The binder covers a mostly helical face of its target, a RelE/StbE family mRNA interferase toxin from Candidatus Uhrbacteria. Along one helix, hydrophobic side chains lie among charged ones, and a short loop follows. The binder is a nanobody, whose three variable loops (CDR1, CDR2 and CDR3) and part of whose framework rest against this face.

Target sequence: MMSVLQFTQHALNDLEVIPKNIAQRIVLKLEFYLSTNNPMRFAKALSGPLQGFSRFRIGDYRVIFEQNASGKIVIYTILRIKHRREIYE

Starting nanobody: QVQLVESGGGVVQAGGSLRLSCAASGSISRLSVSAWYRQAPGNVRRLVAAIDNGLDDTNYEDSVRGRFTISRDNAENTVSLQMNSLKPEDTAIYYCNVRQVRSFNRPSIQSWGQGTQVTVSS

Predicted complex (target, then binder):
Amino acid sequence: MMSVLQFTQHALNDLEVIPKNIAQRIVLKLEFYLSTNNPMRFAKALSGPLQGFSRFRIGDYRVIFEQNASGKIVIYTILRIKHRREIYE
Amino acid sequence: QVQLVESGGGVVQAGGSLRLSCAASGSISRLSVSAWYRQAPGNVRRLVAAIDNGLDDTNYEDSVRGRFTISRDNAENTVSLQMNSLKPEDTAIYYCNVRQVRSFNRPSIQSWGQGTQVTVSS
Repeated sequence: MMSVLQFTQHALNDLEVIPKNIAQRIVLKLEFYLSTNNPMRFAKALSGPLQGFSRFRIGDYRVIFEQNASGKIVIYTILRIKHRREIYE
Repeated sequence: QVQLVESGGGVVQAGGSLRLSCAASGSISRLSVSAWYRQAPGNVRRLVAAIDNGLDDTNYEDSVRGRFTISRDNAENTVSLQMNSLKPEDTAIYYCNVRQVRSFNRPSIQSWGQGTQVTVSS
């Protein structure tokens, strides 16, 4: 099973306002999770308005995504990348 | 992008040890993950161990934790898997893999080795 990472335009925009070294570490950690046999072990399901989506926690950031299978490929689509302080605001 | 060549496989008795090495043809960026996967007959390829080349964080499959150690040698441009206390269920083809991060709007590059056979007999 091959895992593929992709980003929505919103997620790319979120990355642009994050300092580059931090954004690089976030993406590296996502690839690290995708290298594992079950990346969903690192995720939590979301509720309320985001029901049906999941999130990874990477440092002070929350990475909101959805997972879809297409044949032998599992696609992890990153929807948003938000700092934990933004969640309270 | 990089070529990966595994070595160190072979036949070993249960309880024995082997050390696998994976040599890369070129420099491996710190923005990458190096890993060992294995595939037993009739099964899918599964992660054994991974190392984050930027921060040296590691992850192991539960069945090998405490017995296997992944390590990276930047001077030798190699990634190794020390396998101790080998069991017959560790029998598989072992593959080296590197995932390299590029720009954020492009997929990472994955490189795979050809595989090396490990056979553990009782």

Residues are numbered sequentially along each chain, not by an antibody scheme. Every mutation is in the binder and is made on the running best, initially the starting design. All structures here are computer models, and the binding effects are predicted from them rather than measured.

## Trial 1: Positions 57 and 105

What happens with Asp57Tyr/Asn105Val, given that Asp57 forms a salt bridge with target Lys29 and Asn105 only brushes target Leu12? The variant is predicted to bind more weakly, and it has no reliable pose. Tyrosine cannot supply the negative charge that pairs with lysine, a plausible cost, although the valine may also contribute.

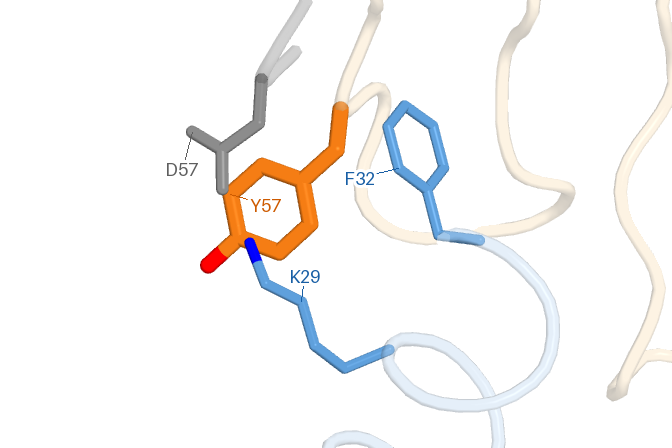
Asp57Tyr is shown near target Lys29 and Phe32, with the old side chain gray, the new one orange and target residues blue. Throughout, dashed lines are the polar contacts of just the one model drawn; the text follows the consensus of the predictions, so the two can differ.

## Trial 2: Position 32

Binder Ser32, in CDR1, makes only glancing contact with target Leu28, so how does Ser32Asp fare? Predicted affinity is much lower, and the model cannot place the binder with confidence. Putting a charge beside a hydrophobic leucine may be costly, or the substitution may disturb the loop.

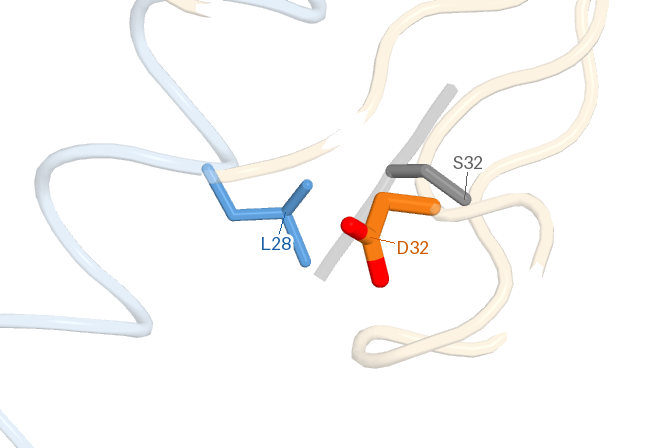
Ser32Asp is shown near target Leu28, with the variant laid onto the earlier pose.

## Trial 3: Positions 57 and 105

What does Asp57Tyr/Asn105Leu do, again replacing the salt bridge partner of target Lys29 and the asparagine that skims target Leu12? It comes out far behind the running best in the prediction, with an uncertain pose. The shared tyrosine is a suspect in both this trial and the first, but it is never tested alone.

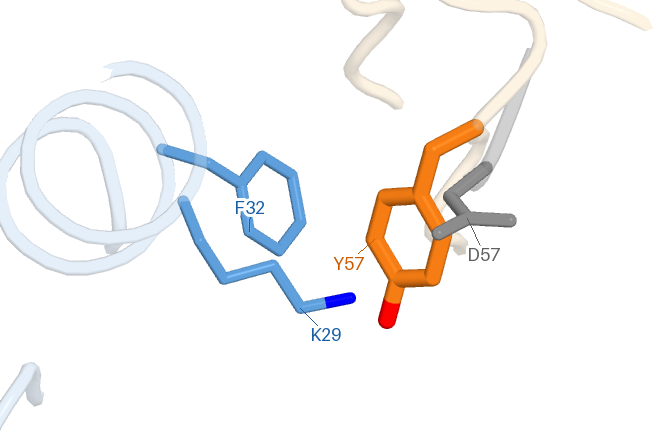
Asp57Tyr is shown with target Lys29 and Phe32.

## Trial 4: Position 31

Binder Leu31 rests against target Gln24; how does the interface respond to Leu31His? Predicted binding is weaker, and no dependable pose emerges. Histidine is flat and more polar, so it probably fits this spot less well than leucine's branched hydrocarbon.

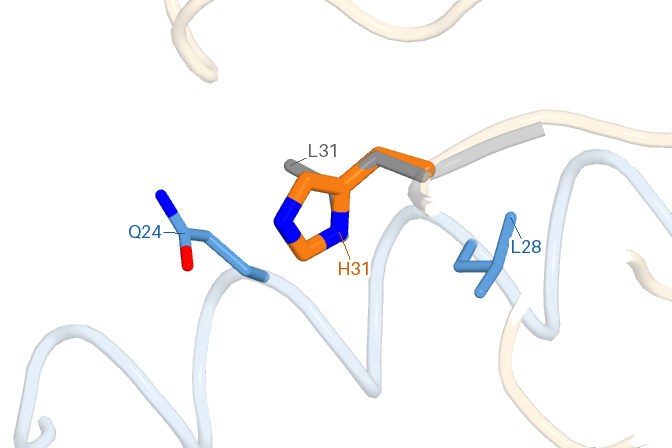
Leu31His is shown with target Gln24 and Leu28.

## Trial 5: Positions 31, 32 and 50

What follows from Leu31Val/Ser32Ala/Ala50Val, where Leu31 lies against target Gln24, Ser32 grazes target Leu28 and Ala50 meets target Phe32? The predicted effect is strongly negative, and the binder's placement is unresolved. Valine might be too short at 31 or too bulky at 50, but the three mutations cannot be judged separately.

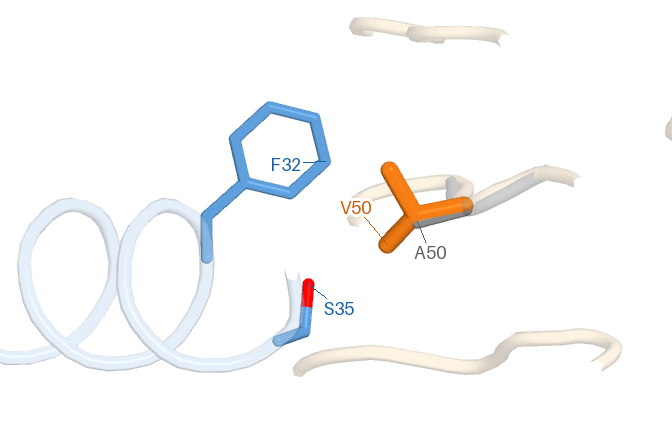
Ala50Val is shown near target Phe32 and Ser35, with the variant overlaid on the earlier pose.

## Trial 6: Positions 52 and 57

In CDR2, Asp52 sits against target Leu28 and Phe32, while Asp57 pairs with target Lys29. What does Asp52Asn/Asp57Glu bring? The variant is predicted to bind more tightly and becomes the running best.

Asn52 keeps both contacts, and Glu57 keeps the salt bridge while also reaching target Phe32. Elsewhere, binder Gln110 gains a hydrogen bond to the backbone of target Ser3. Removing a charge from a hydrophobic patch and lengthening the acidic side chain could both help.

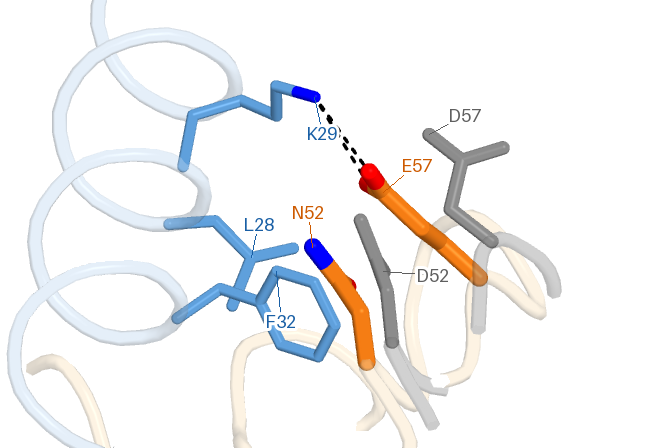
Asp52Asn and Asp57Glu are shown with target Leu28, Lys29 and Phe32.

## Trial 7: Positions 50 and 101

Ala50 touches target Phe32, and Val101, in CDR3, lies on target Val27 and Leu28. How do the larger side chains of Ala50Phe/Val101Ile fare? Predicted affinity falls sharply, leaving no trustworthy pose. Both enlargements at 50 appear in variants that fall behind, which hints at limited room, though neither is isolated.

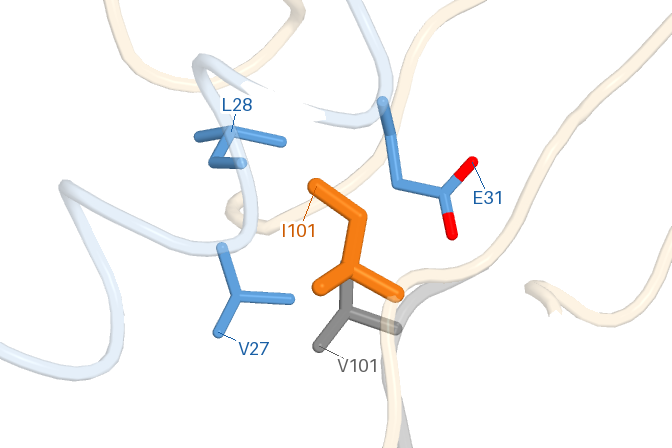
Val101Ile is shown near target Val27, Leu28 and Glu31, with the variant placed on the earlier pose.

## Trial 8: Positions 33, 51 and 55

What comes of Val33Trp/Ile51Gln/Leu55Phe? Val33 contacts target Glu31 and Phe32, Ile51 scarcely reaches that phenylalanine, and Leu55 leans on target Arg25 and Lys29. Predicted binding is much weaker, with no settled pose. The two new rings may crowd the helix, and glutamine at 51 could disrupt the nanobody's own packing.

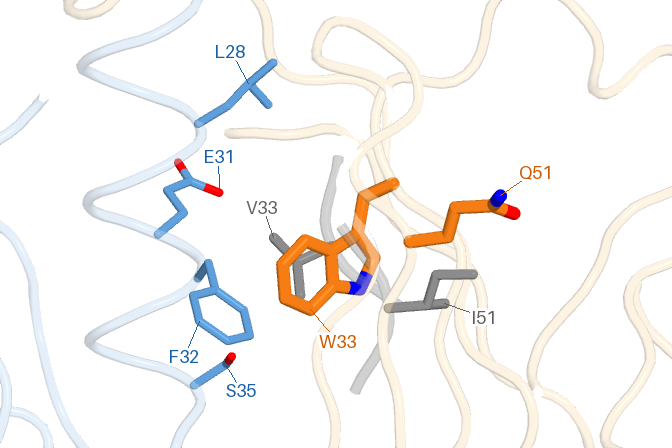
Val33Trp and Ile51Gln are shown with target Leu28, Glu31, Phe32 and Ser35.

## Trial 9: Position 99

Arg99 forms a salt bridge with target Glu31, hydrogen bonds to the backbone of target Ser3 and Leu34, and presses against target Leu34 and Ser35. What is the effect of Arg99Pro? The variant comes out far behind in the prediction and cannot be positioned reliably. Proline offers no charge or hydrogen bond donor, and its ring may also distort the base of CDR3.

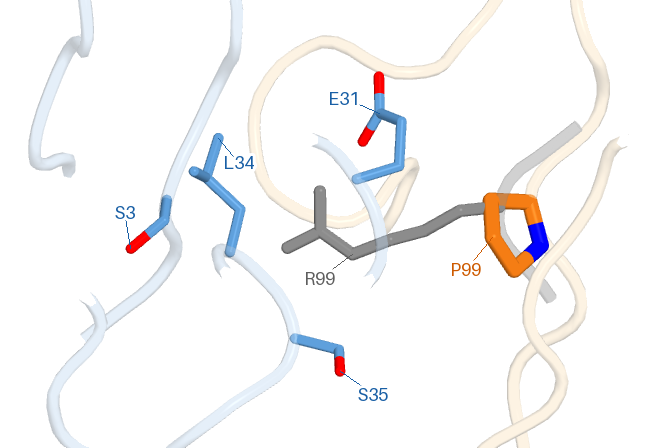
Arg99Pro is shown near target Ser3, Glu31, Leu34 and Ser35, with the variant laid over the earlier pose.

## Trial 10: Positions 31, 33 and 59

How does Leu31Tyr/Val33Tyr/Asn59Gln compare, when Leu31 meets target Gln24, Val33 meets target Glu31 and Phe32, and Asn59 also touches that phenylalanine? It is predicted to bind far more weakly, and its pose is unclear. All three side chains grow, so crowding is a reasonable guess, without pointing to any one of them.

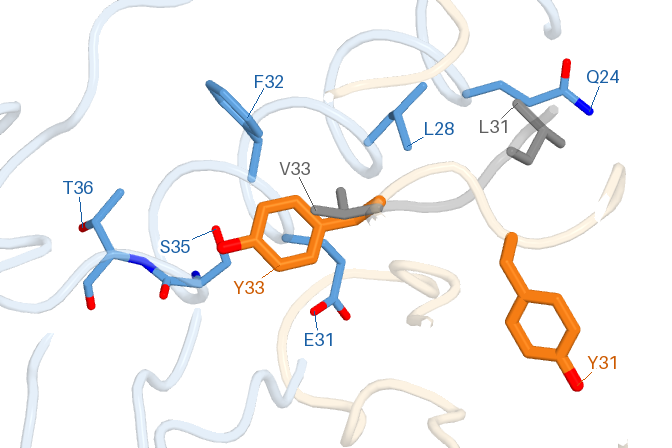
Val33Tyr and Leu31Tyr are overlaid on the earlier pose, near target residues including Gln24, Leu28, Glu31 and Phe32.

## Trial 11: Position 33

What does Val33Ile do on its own, at the valine that rests on target Glu31 and Phe32? Predicted affinity is higher, making this the running best. Ile33 touches the same two residues, while binder Gln110 loses its bond to target Ser3. One extra carbon probably fills the space more snugly without the bulk of an aromatic ring.

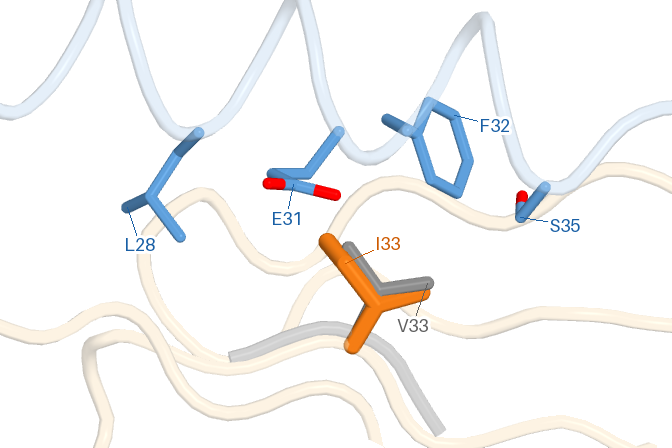
Val33Ile is shown with target Leu28, Glu31, Phe32 and Ser35.

## Trial 12: Position 54

Gly54 in CDR2 just grazes target Leu28, so what changes with Gly54Asp? The predicted effect is negative. Asp54 does form a salt bridge with target Arg25 and lies against target Leu28. However, binder Ala50, Glu57 and Asn105 lose their packing on target Phe32, Lys29 and Leu12, respectively. The new charge pair seems not to repay the shift that comes with replacing a flexible glycine.

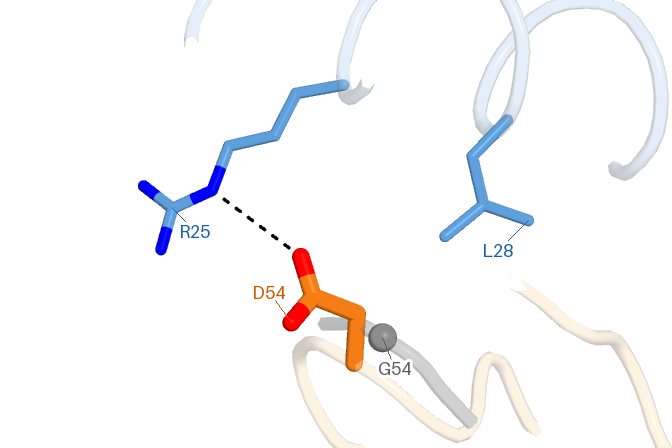
Gly54Asp is shown with target Arg25 and Leu28.

## Trial 13: Positions 32 and 33

What results from Ser32Arg/Ile33Pro, with Ser32 at the fringe of target Leu28 and Ile33 against target Glu31 and Phe32? Predicted binding is far weaker, and the model finds no convincing pose. Proline could bend the backbone and forfeit the isoleucine's fit, while arginine brings bulk and charge close to a leucine.

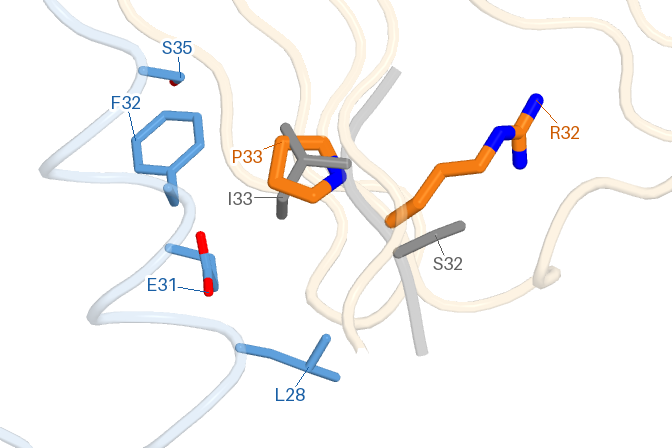
Ile33Pro and Ser32Arg are shown with target Leu28, Glu31, Phe32 and Ser35.

## Trial 14: Positions 58, 104 and 105

Thr58 hardly contacts target Phe32, Phe104 covers target Leu15, Ala23, Gln24 and Val27, and Asn105 now rests on target Leu12. Where does Thr58Ile/Phe104Tyr/Asn105Ser land? It comes out ahead in the prediction and takes over as the running best.

Tyr104 keeps target Leu15 and Val27 but trades Ala23 and Gln24 for Phe7, while Ile58 and Ser105 make only faint contact. Binder Asn52 gains a hydrogen bond to the backbone of target Leu28, binder Pro107 meets target Val4, and binder Arg99 leaves target Ser35. CDR3 may be better seated, though the credit belongs to the trio.

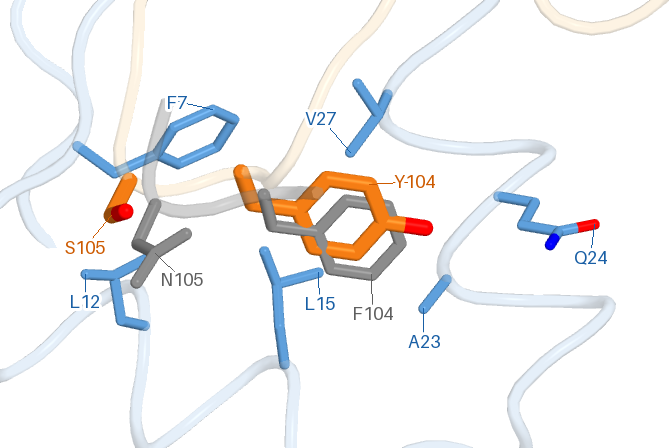
Phe104Tyr and Asn105Ser are shown with target Phe7, Leu12, Leu15, Ala23, Gln24 and Val27.

## Trial 15: Positions 31 and 51

With Leu31 now against both target Gln24 and Leu28, and Ile51 only brushing target Phe32, how does Leu31Phe/Ile51Ser perform? Predicted affinity is much lower. Binder Phe31 holds no consistent contact, and Ser51 remains marginal.

Binder Arg99 gains contacts with target Glu31 and Ser35 but loses its bond to target Ser3, while binder Tyr104 and Pro107 leave target Phe7 and Val4. Losses in two loops suggest that the whole nanobody shifts.

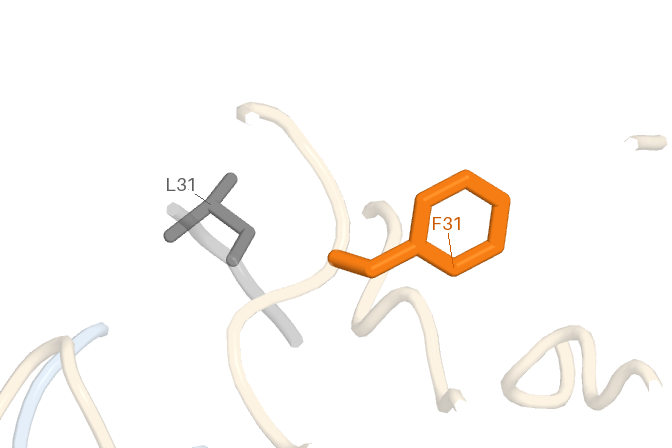
Leu31Phe is shown with the old binder laid onto the new pose, and no target residue is close enough to draw.

## Trial 16: Positions 30, 54 and 108

What about Arg30Gly/Gly54His/Ser108Thr, where Arg30 and Gly54 skim target Leu28 and Ser108 hydrogen bonds to target Glu31? The variant is predicted to bind much more weakly. Thr108 keeps the bond and adds packing, but Gly30 and His54 make no lasting contact.

Binder Leu55 loses target Arg25 and Lys29, and binder Asn52 loses its backbone bond, despite some new packing on target Leu28 and Ser35. As in trial 12, replacing the glycine may unsettle CDR2.

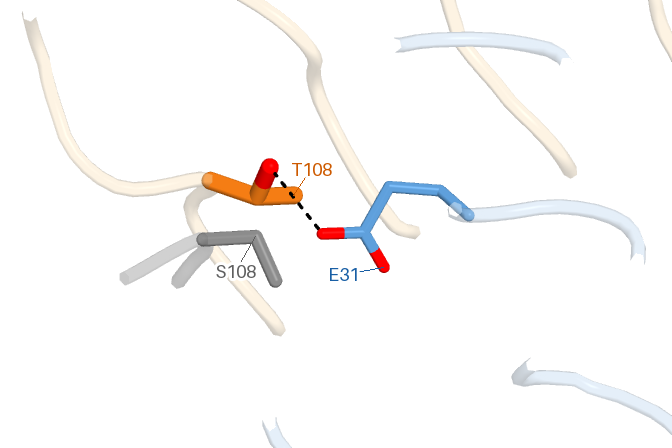
Ser108Thr is shown with target Glu31.

## Trial 17: Positions 55, 99 and 104

Leu55 spans target Arg25, Leu28 and Lys29; Arg99 bonds to target Ser3 and Glu31; and Tyr104 covers target Phe7, Leu15 and Val27. How does Leu55Ile/Arg99Lys/Tyr104Asn turn out? The predicted effect is large and negative.

Ile55 only grazes target Lys29, Lys99 keeps just the salt bridge, and Asn104 has no stable contact. Packing on target Leu28 rearranges, and binder Asn52 loses its backbone bond. Giving up the aromatic ring probably hurts, but all three positions lose contacts.

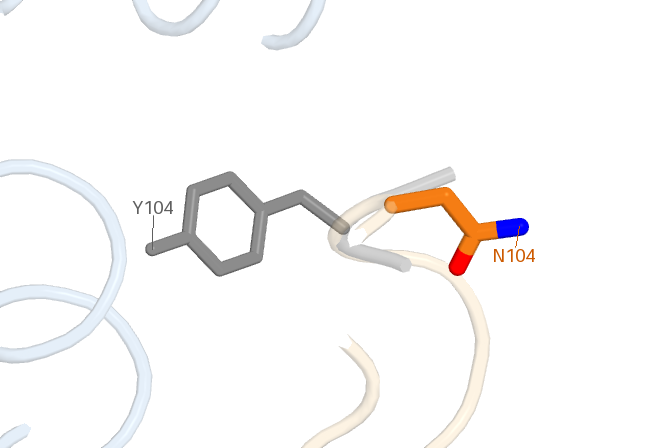
Tyr104Asn is shown with the old binder overlaid on the new pose, with no target residue near enough to draw.

## Trial 18: Positions 31, 32 and 104

What does Leu31Pro/Ser32Gly/Tyr104Trp yield, when Leu31 contacts target Gln24 and Leu28, Ser32 brushes that leucine, and Tyr104 sits on target Phe7, Leu15 and Val27? Predicted binding is weaker. Pro31 retains only target Leu28, which Gly32 still grazes.

Trp104 keeps target Leu15 but exchanges Phe7 and Val27 for Lys20, Ala23 and Gln24. Binder Val101 gains target Leu28, while binder Ala50 and Pro107 lose their packing. The larger ring may not fit where tyrosine does, though the CDR1 mutations could matter as much.

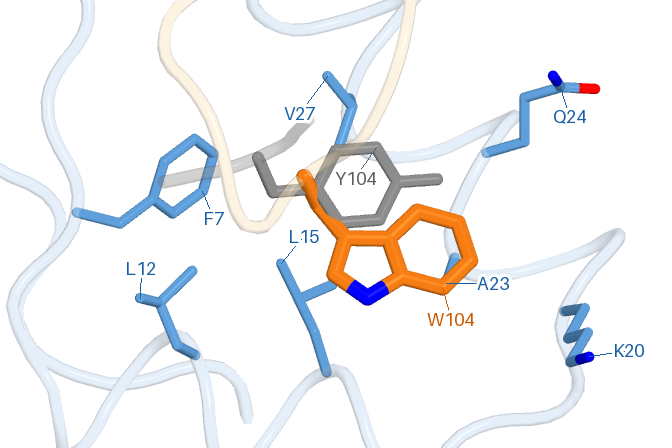
Tyr104Trp is shown with target Phe7, Leu12, Leu15, Lys20, Ala23, Gln24 and Val27.

## What the target asks of a binder

The best design overall comes from trial 14 and carries Val33Ile/Asp52Asn/Asp57Glu/Thr58Ile/Phe104Tyr/Asn105Ser. It is predicted to bind much more tightly than the starting nanobody, with a confidently modelled interface.

Final sequence: QVQLVESGGGVVQAGGSLRLSCAASGSISRLSISAWYRQAPGNVRRLVAAINNGLDEINYEDSVRGRFTISRDNAENTVSLQMNSLKPEDTAIYYCNVRQVRSYSRPSIQSWGQGTQVTVSS

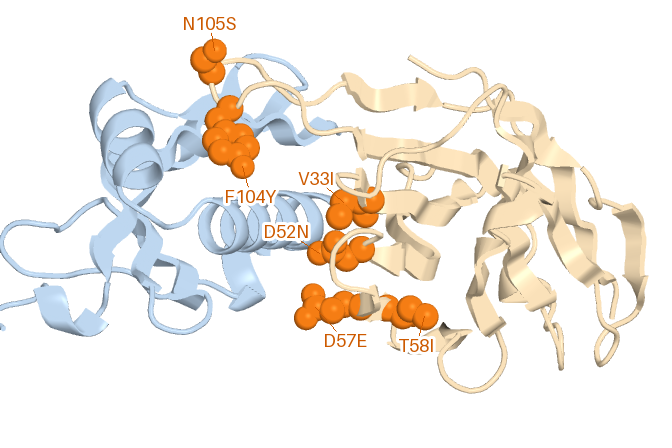
The final complex is shown with the target pale blue, the binder pale orange and the side chains that differ from the start as orange spheres.

The predictions favor a close fit around target Leu28 and Phe32, made with modest side chains: leucine at binder positions 31 and 55, isoleucine at 33, alanine at 50 and asparagine at 52 and 59. At binder position 104 they favor an aromatic ring, with the best design's tyrosine lying on target Phe7, Leu15 and Val27, helped by binder Val101 and Pro107.

Charge pairs flank this packing. The favored arrangement has an acid at binder position 57 facing target Lys29, and arginine at 99 reaching target Glu31 and the backbone of target Ser3. Binder Ser108 adds a hydrogen bond to that glutamate. Framework residues Tyr37, Arg46 and Leu47 hold the target's Ser35 to Asn37, though no trial tests them.

Single mutations argue against histidine at binder position 31, aspartate at 32 or 54, and proline at 99. Bulky rings at 31, 33, 50 and 57 also look unfavorable, on the weaker evidence of combined mutations. Overall, the predictions favor small refinements that preserve the existing fit over a new contact gained at the expense of others.